# Fitting a helical minibinder to a BlaI family transcriptional regulator

A surface that mixes greasy and charged side chains asks two things of a partner: cover the hydrocarbon closely, and avoid stranding charges in the process. The target here, a bacterial BlaI family transcriptional regulator, offers such a site, with helices rich in leucine and valine interspersed with arginine and glutamate. The binder is an 84-residue minibinder that meets it mainly through helices 1 and 3.

Target sequence: MRNPITSLGGTEMEILRLVWSLERATAREVHAAMDHQVAYTTVATVIKNLAVKGYLSIERDGATYVYTPARPAEEVRGSLLTSVVDKVFGGSARTLIQTLAGHESLTETEQAEVRRLLDQLGAEPTASDE

Starting binder: SREEAMRLARRFYREMSDMLIDLANSEEVTPEMIARFYRKMAEYREEAQRLPGRVRRLMEILMKLFMFLFEALVEYIEEEAAAQ

Modelled complex:
């Protein structure tokens, strides 16, 4: 068993992605969407822990807890991808782009453009973005 | 158009990032995971060919960056497994 590369495991990611897709979900709804691949009690525990970790907000709707995204999906995705880059390249996206530039003969302008694109892609789309 | 290119880039970024994150959470790299990544990359490469030349070049650089990261991650996981 190797050291984890990211802060979220596979089941946590699957549940988190389902809440992003459903936008507003109970643990029952998430469990049903997983086609019973994991026990309900596992889903209920993991989804609550995601809220404790700050990835989800929790509200009461009568007797039931409802979960919504607390952080934009693209922000979380970008953070996890950064963890992968940091672990694999021992540093930064700058190192990754510089290494690619050596292999692909990228101009300084192209390197700057790709950095800006990555920053845009890691940000939450606004209503004006299509 | 630029809007069409941005929509393609965002979909690419989302899907390929998810695949890299899933790979990073895996105990081992399987041939099925490798084949799926290359297949999706080829699909996006085909879609990108419809873009105007300037934005197509930028999309091509983005795709190469993700391919490079994928290959480095595979190597990292395999080296970690061999060290145990």

All structures and outcomes here are computed, with each effect judged by comparing predicted interfaces, and none is measured. Every change is made in the binder, and each mutant is compared with the baseline, the best design up to that point.

## 1. E27A

E27A is predicted to leave binding about the same. The glutamate, in the loop after helix 1, only grazes target M1 and R2, and alanine keeps a faint contact with R2. The acid seems to contribute little from so far out, and the starting design remains the baseline.

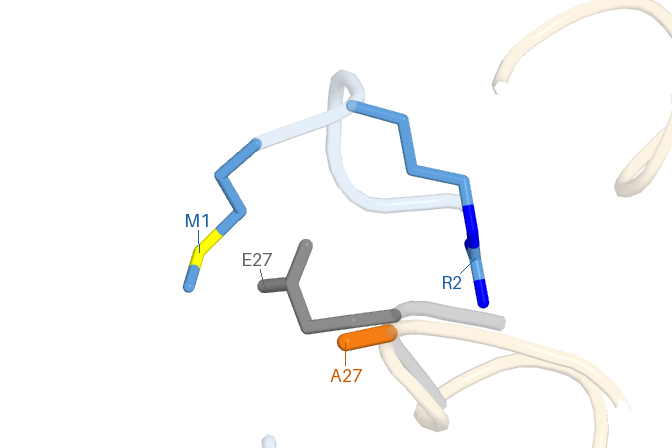
E27A beside target M1 and R2, with the old side chain in gray, the new one in orange and target residues in blue. Each close-up shows one of several predicted models, with close polar atoms joined by dashes; some don't hold up in repeat predictions, and the text doesn't count them.

## 2. S26D

No real shift in predicted binding follows from S26D. In the baseline, the backbone of this loop serine hydrogen-bonds to target R2. The aspartate version lacks that bond and merely brushes target G10, which suggests that the bond is dispensable on its own. Serine stays.

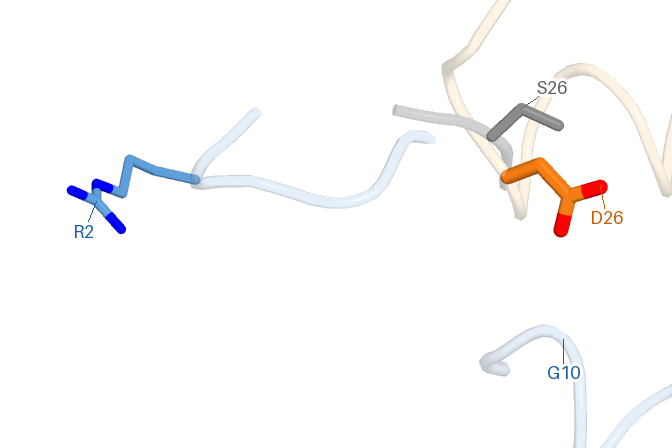
S26D with target R2 and G10.

## 3. A24L

A24L is predicted to bind worse. The alanine, late in helix 1, rests against target I5 and makes a backbone hydrogen bond to target R2. Leucine reaches further, adding target T6 and V84, but the backbone bonds from binder positions 24 and 26 to R2 both disappear, and binder L73 leaves target V88. The larger side chain probably disturbs a close fit, and it is dropped.

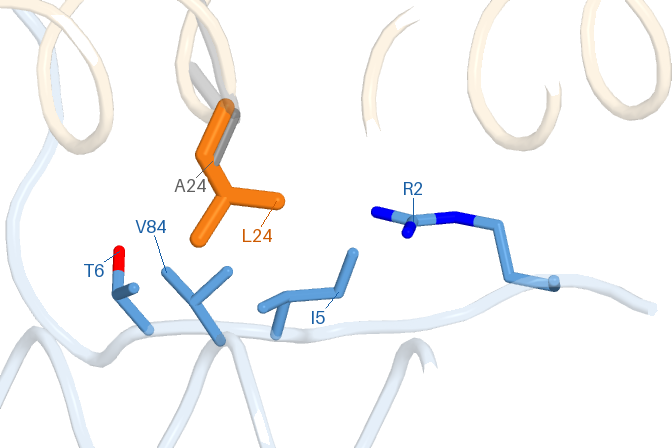
A24L among target R2, I5, T6 and V84.

## 4. R14E

Reversing a charge in helix 1 with R14E is expected neither to help nor to hurt. The arginine lies against target R77, positive beside positive. Glutamate keeps that contact but sits near target E74, negative beside negative. One repulsion appears to replace another, so the baseline stands.

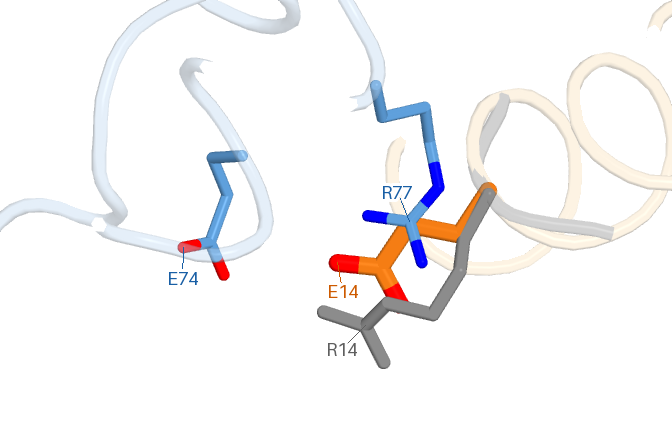
R14E near target E74 and R77.

## 5. K64R

The K64R mutant is predicted to bind much as the baseline does. Lysine, on helix 3, leans on target E104 and forms a salt bridge with it. Arginine preserves the bridge with less packing. Either cation seems adequate, and lysine is retained.

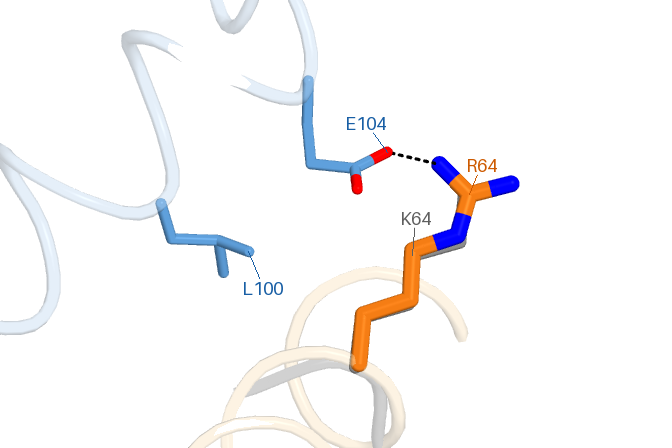
K64R with target L100 and E104.

## 6. S17A

S17A makes no appreciable difference to predicted binding. Serine and alanine at this helix 1 position both come just within reach of target L81. The hydroxyl has no evident partner on the target, which may be why removing it matters so little. The change is not kept.

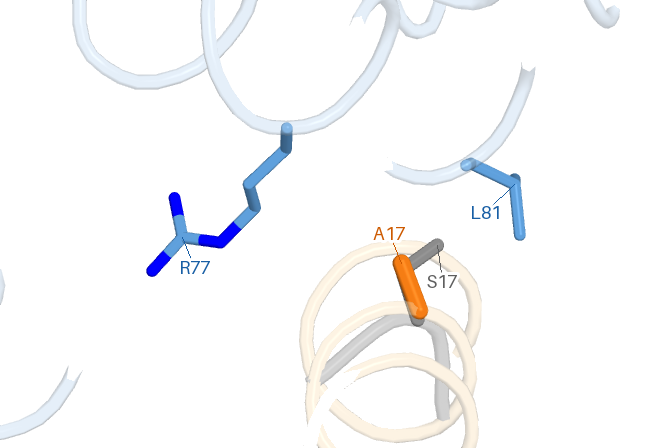
S17A near target R77 and L81.

## 7. A9K

With A9K, predicted binding holds level. The alanine on helix 1 touches target L121, whereas lysine forms a salt bridge with target E113. Meanwhile binder M6 loses target L117 and L121, and binder R10 also leaves L121. The new ion pair may just offset the lost hydrophobic contact. Alanine stays.

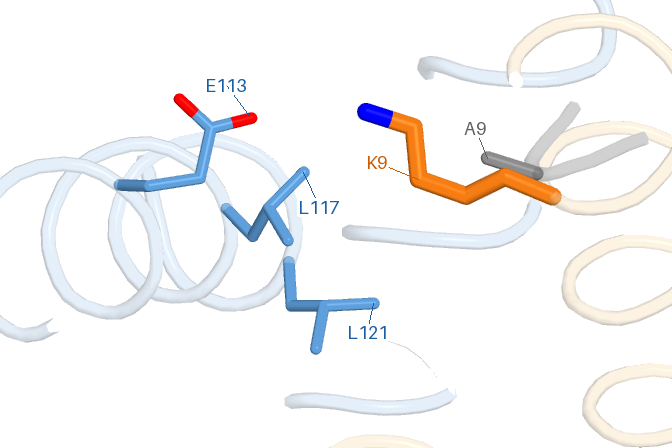
A9K with target E113, L117 and L121.

## 8. D18N, R57H and A72L

Together, D18N, R57H and A72L are expected to hurt. On helix 1, D18 has salt bridges to target R17 and R77, while asparagine offers only a hydrogen bond to R77. On helix 3, histidine likewise reduces R57's salt bridge with target E110 to a hydrogen bond. L72 touches target F89 as alanine did, but binder F68 and L69 lose that ring.

Weaker charge pairing and crowding around F89 are both plausible causes. No single change can be blamed, and all three are set aside.

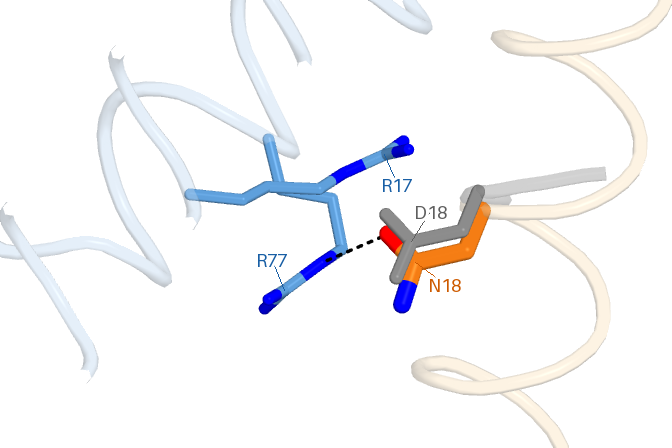
D18N, one of the three changes, with target R17 and R77.

## 9. I21V

Trimming helix 1 with I21V has a neutral predicted effect. Valine meets target M13 and L80 just as isoleucine does, so the shorter branched side chain seems sufficient. Nearby, binder L20 loses target L81 and binder N25 loses its hydrogen bond to target T6, while N25 and E27 gain contacts with target G10 and M1, respectively. The baseline keeps isoleucine.

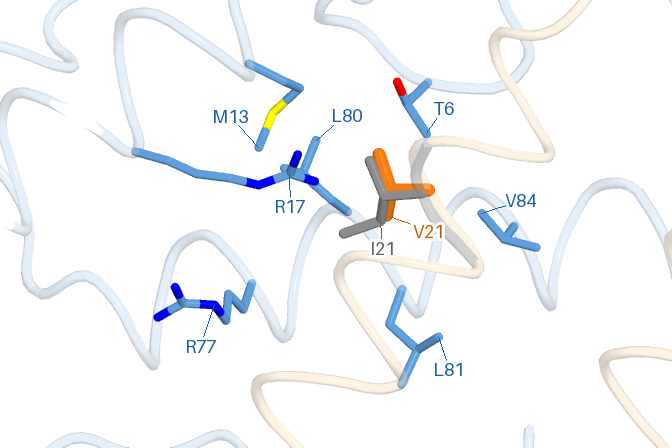
I21V and its surroundings, including target M13, L80 and L81.

## 10. Y13L

The prediction for Y13L is worse binding. From helix 1, the tyrosine spans target L81, L121 and G122, while leucine contacts only L117. Binder M6 and A9 also lose their hold on target L121. A9K gives up similar neighboring contacts at no net cost, so the broad reach of the aromatic ring is probably what is missed. Tyrosine is retained.

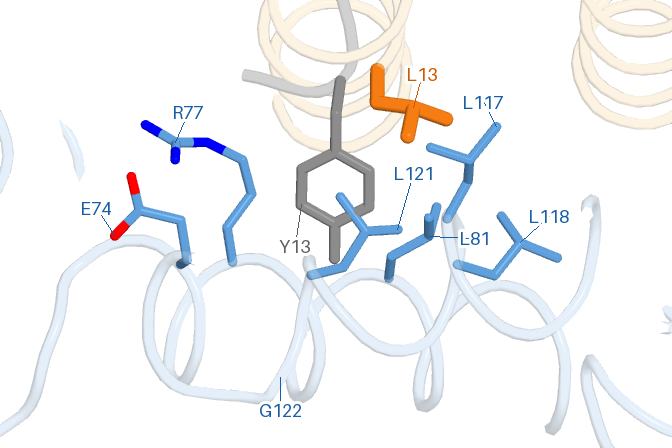
Y13L among target residues including L81, L117, L121 and G122.

## 11. S26E

S26E is predicted to bind better and becomes the baseline. Glutamate keeps the loop's backbone hydrogen bond to target R2 and gains no new partner, while binder N25 loses its bond to target T6. These contacts do not explain the improvement. Negative charge alone is an unlikely reason, since aspartate at the same position brings no gain.

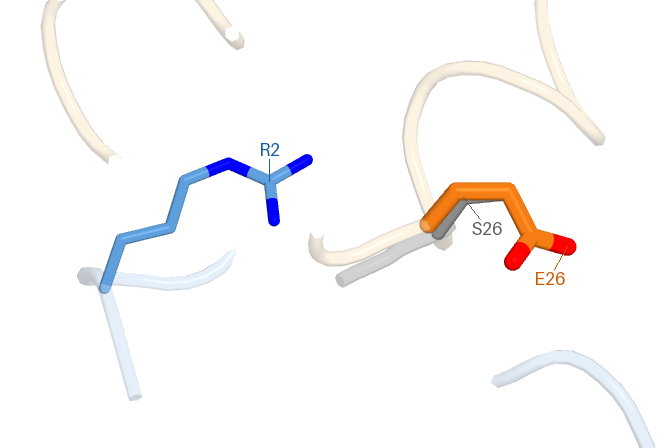
S26E beside target R2.

## 12. L20I

On the new baseline, L20I is expected to help. Leucine at this helix 1 position touches target L81, and isoleucine touches both L81 and V84. The two side chains have the same atoms, but isoleucine branches closer to the backbone, which seems to fit this hydrophobic patch more closely. The change is carried forward with S26E.

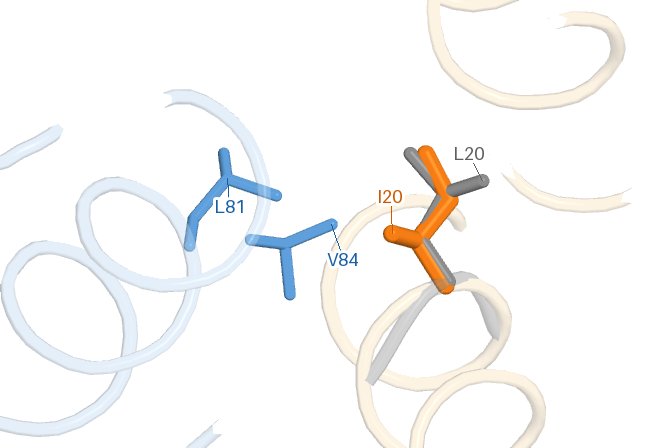
L20I against target L81 and V84.

## 13. I61L, F68L and L69I

Combining I61L, F68L and L69I on helix 3 improves predicted binding. Position 61 keeps target L106 and V114 and trades E110 for E104. At 68, leucine retains the baseline phenylalanine's contacts with target L100 and H103 and adds T99. Position 69 holds on to target L81 and V85 and exchanges F89 for L96.

Around them, binder R57 gains a salt bridge with target E104, binder A72 reaches target V88, and target L118 passes from binder L62 to L65. The hydrophobic face seems to settle into a better fit, though the credit cannot be divided among the changes. All three enter the baseline.

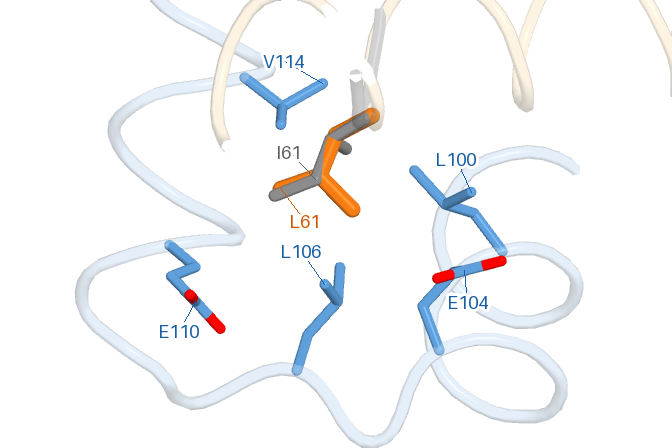
I61L, one of the three changes, with target L100, E104, L106, E110 and V114.

## 14. F66L

F66L is expected to hurt. The phenylalanine on helix 3 sits against target L81, which leucine scarcely reaches. Further along the helix, binder L58 loses target V114 and L117. The ring may both fill space beside L81 and help position the helix, and it stays in the baseline.

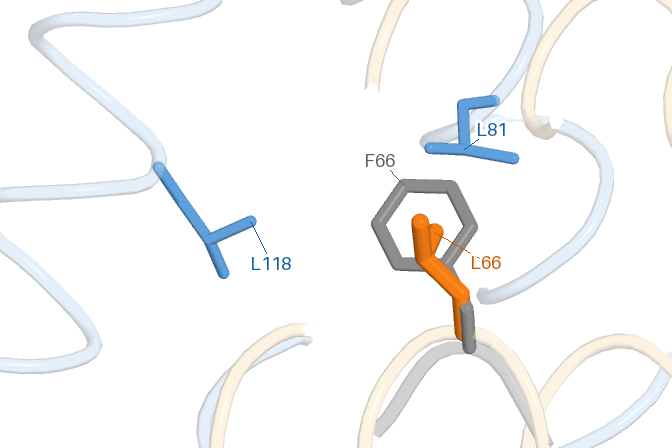
F66L with target L81 and L118.

## 15. E27D

Predicted binding is essentially unchanged by E27D. In the current baseline the loop glutamate touches target M1, while aspartate instead forms a salt bridge with target R2. An ion pair at the edge of the site may be worth little because water competes for both charges. Glutamate is kept.

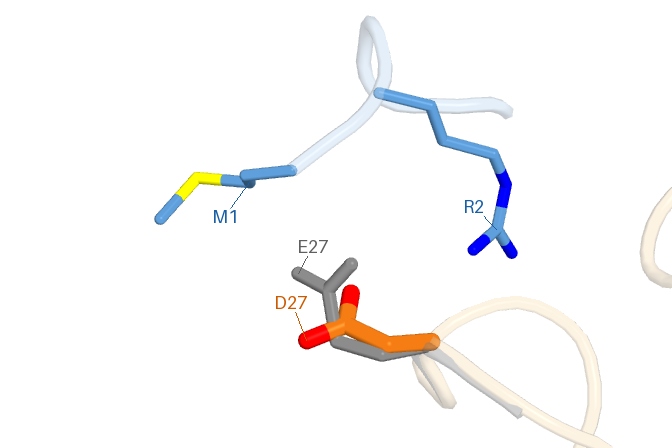
E27D beside target M1 and R2.

## 16. E46R

The charge reversal E46R leaves the binding prediction about where it was. This position is on helix 2, and neither side chain makes a lasting contact with the target, which probably accounts for the indifference. The baseline is unaltered.

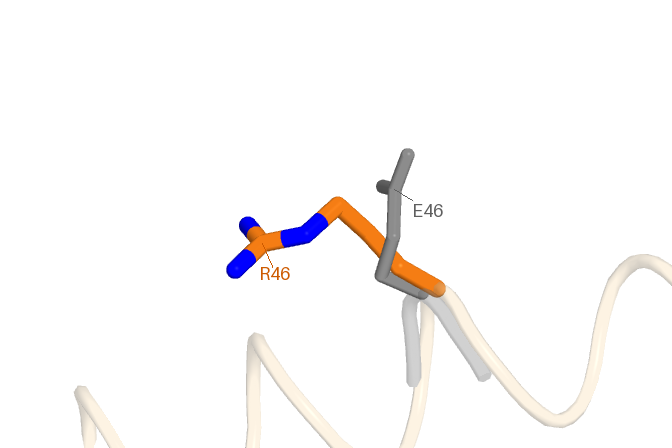
E46R, with no target residue close enough to be drawn.

## 17. D22Y

The D22Y mutant is predicted to bind worse. Aspartate on helix 1 forms a salt bridge with target R17, whereas tyrosine finds no stable partner. Binder Y13, S17 and I21 gain contact with target R77, but binder N25 loses target G9 and binder I69 loses target L81. The missing charge pair is the likeliest cost, and aspartate remains.

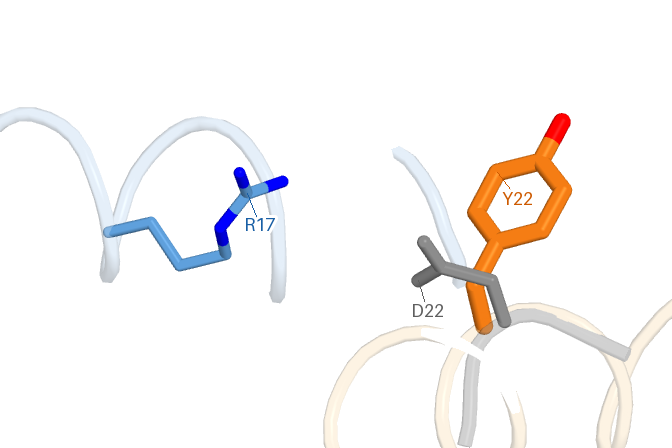
D22Y near target R17.

## 18. K64H

K64H comes out level with the baseline in predicted binding. Lysine now lies along target L100 and E104. Histidine keeps both, adds target H103 and hydrogen-bonds to E104, while binder I69 loses target L81. Taken with K64R, this suggests that the position accepts various polar side chains able to reach E104. Lysine stays.

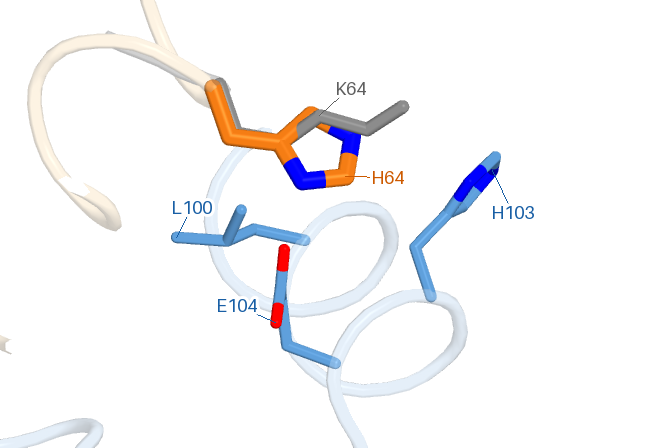
K64H with target L100, H103 and E104.

## 19. Y76E

Y76E is expected to hurt binding. The tyrosine, late in helix 3, covers target I5, K87 and V88. Glutamate keeps K87 and V88 and forms a salt bridge with K87, and binder E80 gains bridges to target R2 and K87. However, the contact with I5 is gone, as is that between binder I69 and target L81. The added ion pairs apparently cannot replace the ring's packing, so tyrosine is retained.

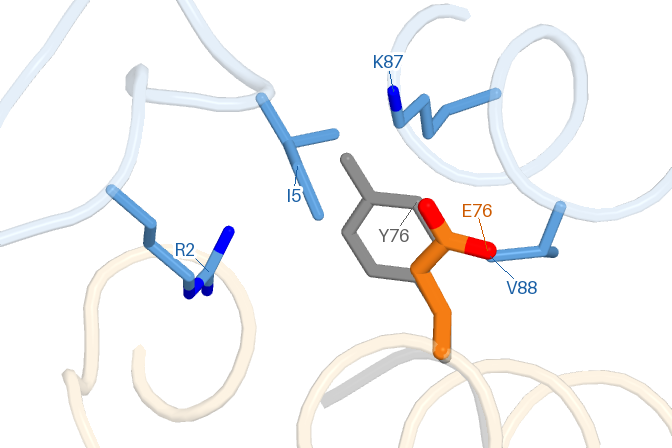
Y76E among target R2, I5, K87 and V88.

## The resulting design

The best design is the baseline reached with mutant 13, carrying L20I, S26E, I61L, F68L and L69I. It is predicted to bind far better than the starting design, and its interface is modelled with confidence.

Final binder: SREEAMRLARRFYREMSDMIIDLANEEEVTPEMIARFYRKMAEYREEAQRLPGRVRRLMELLMKLFMLIFEALVEYIEEEAAAQ

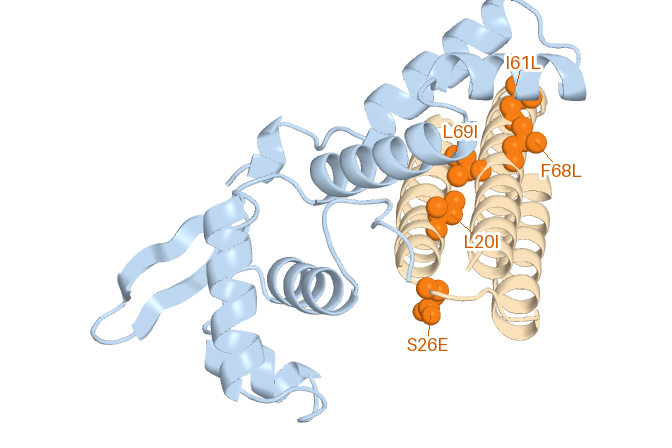
The whole final complex, with the target in pale blue, the binder in pale orange and side chains that differ from the start as orange spheres.

## What this target wants from a binder

The predictions favor a closely fitted hydrophobic face centered on target L81. Binder Y13, I20, F66 and I69 all meet this residue. Aromatic rings are preferred to leucine at 13 and 66, and isoleucine is preferred to leucine at 20. Position 21, against target M13 and L80, accepts isoleucine or valine.

Helix 3 extends that face with aliphatic side chains. L61, L68 and I69 are favored as a set, covering target L106, V114, L100 and V85, with binder L58, L62, L65 and L73 adding further packing. At the end of the site, Y76 spans target I5 and V88, and the small A24 fits against I5.

Among the charges, the predictions favor an acid at 22 facing target R17. The final model also pairs binder D18 with target R17 and R77, and binder R57 with target E104 and E110, though neither position is tested alone. Glutamate is favored at 26 for reasons the contacts leave open. Positions 9, 14, 17, 27, 46 and 64 tolerate the substitutions tried.

The changes to avoid are extra bulk at 24, loss of the rings at 13, 66 or 76, and replacement of the acid at 22 with an aromatic residue. A new salt bridge is a poor reason to give up packing: those introduced at 9, 27 and 76 bring no predicted gain.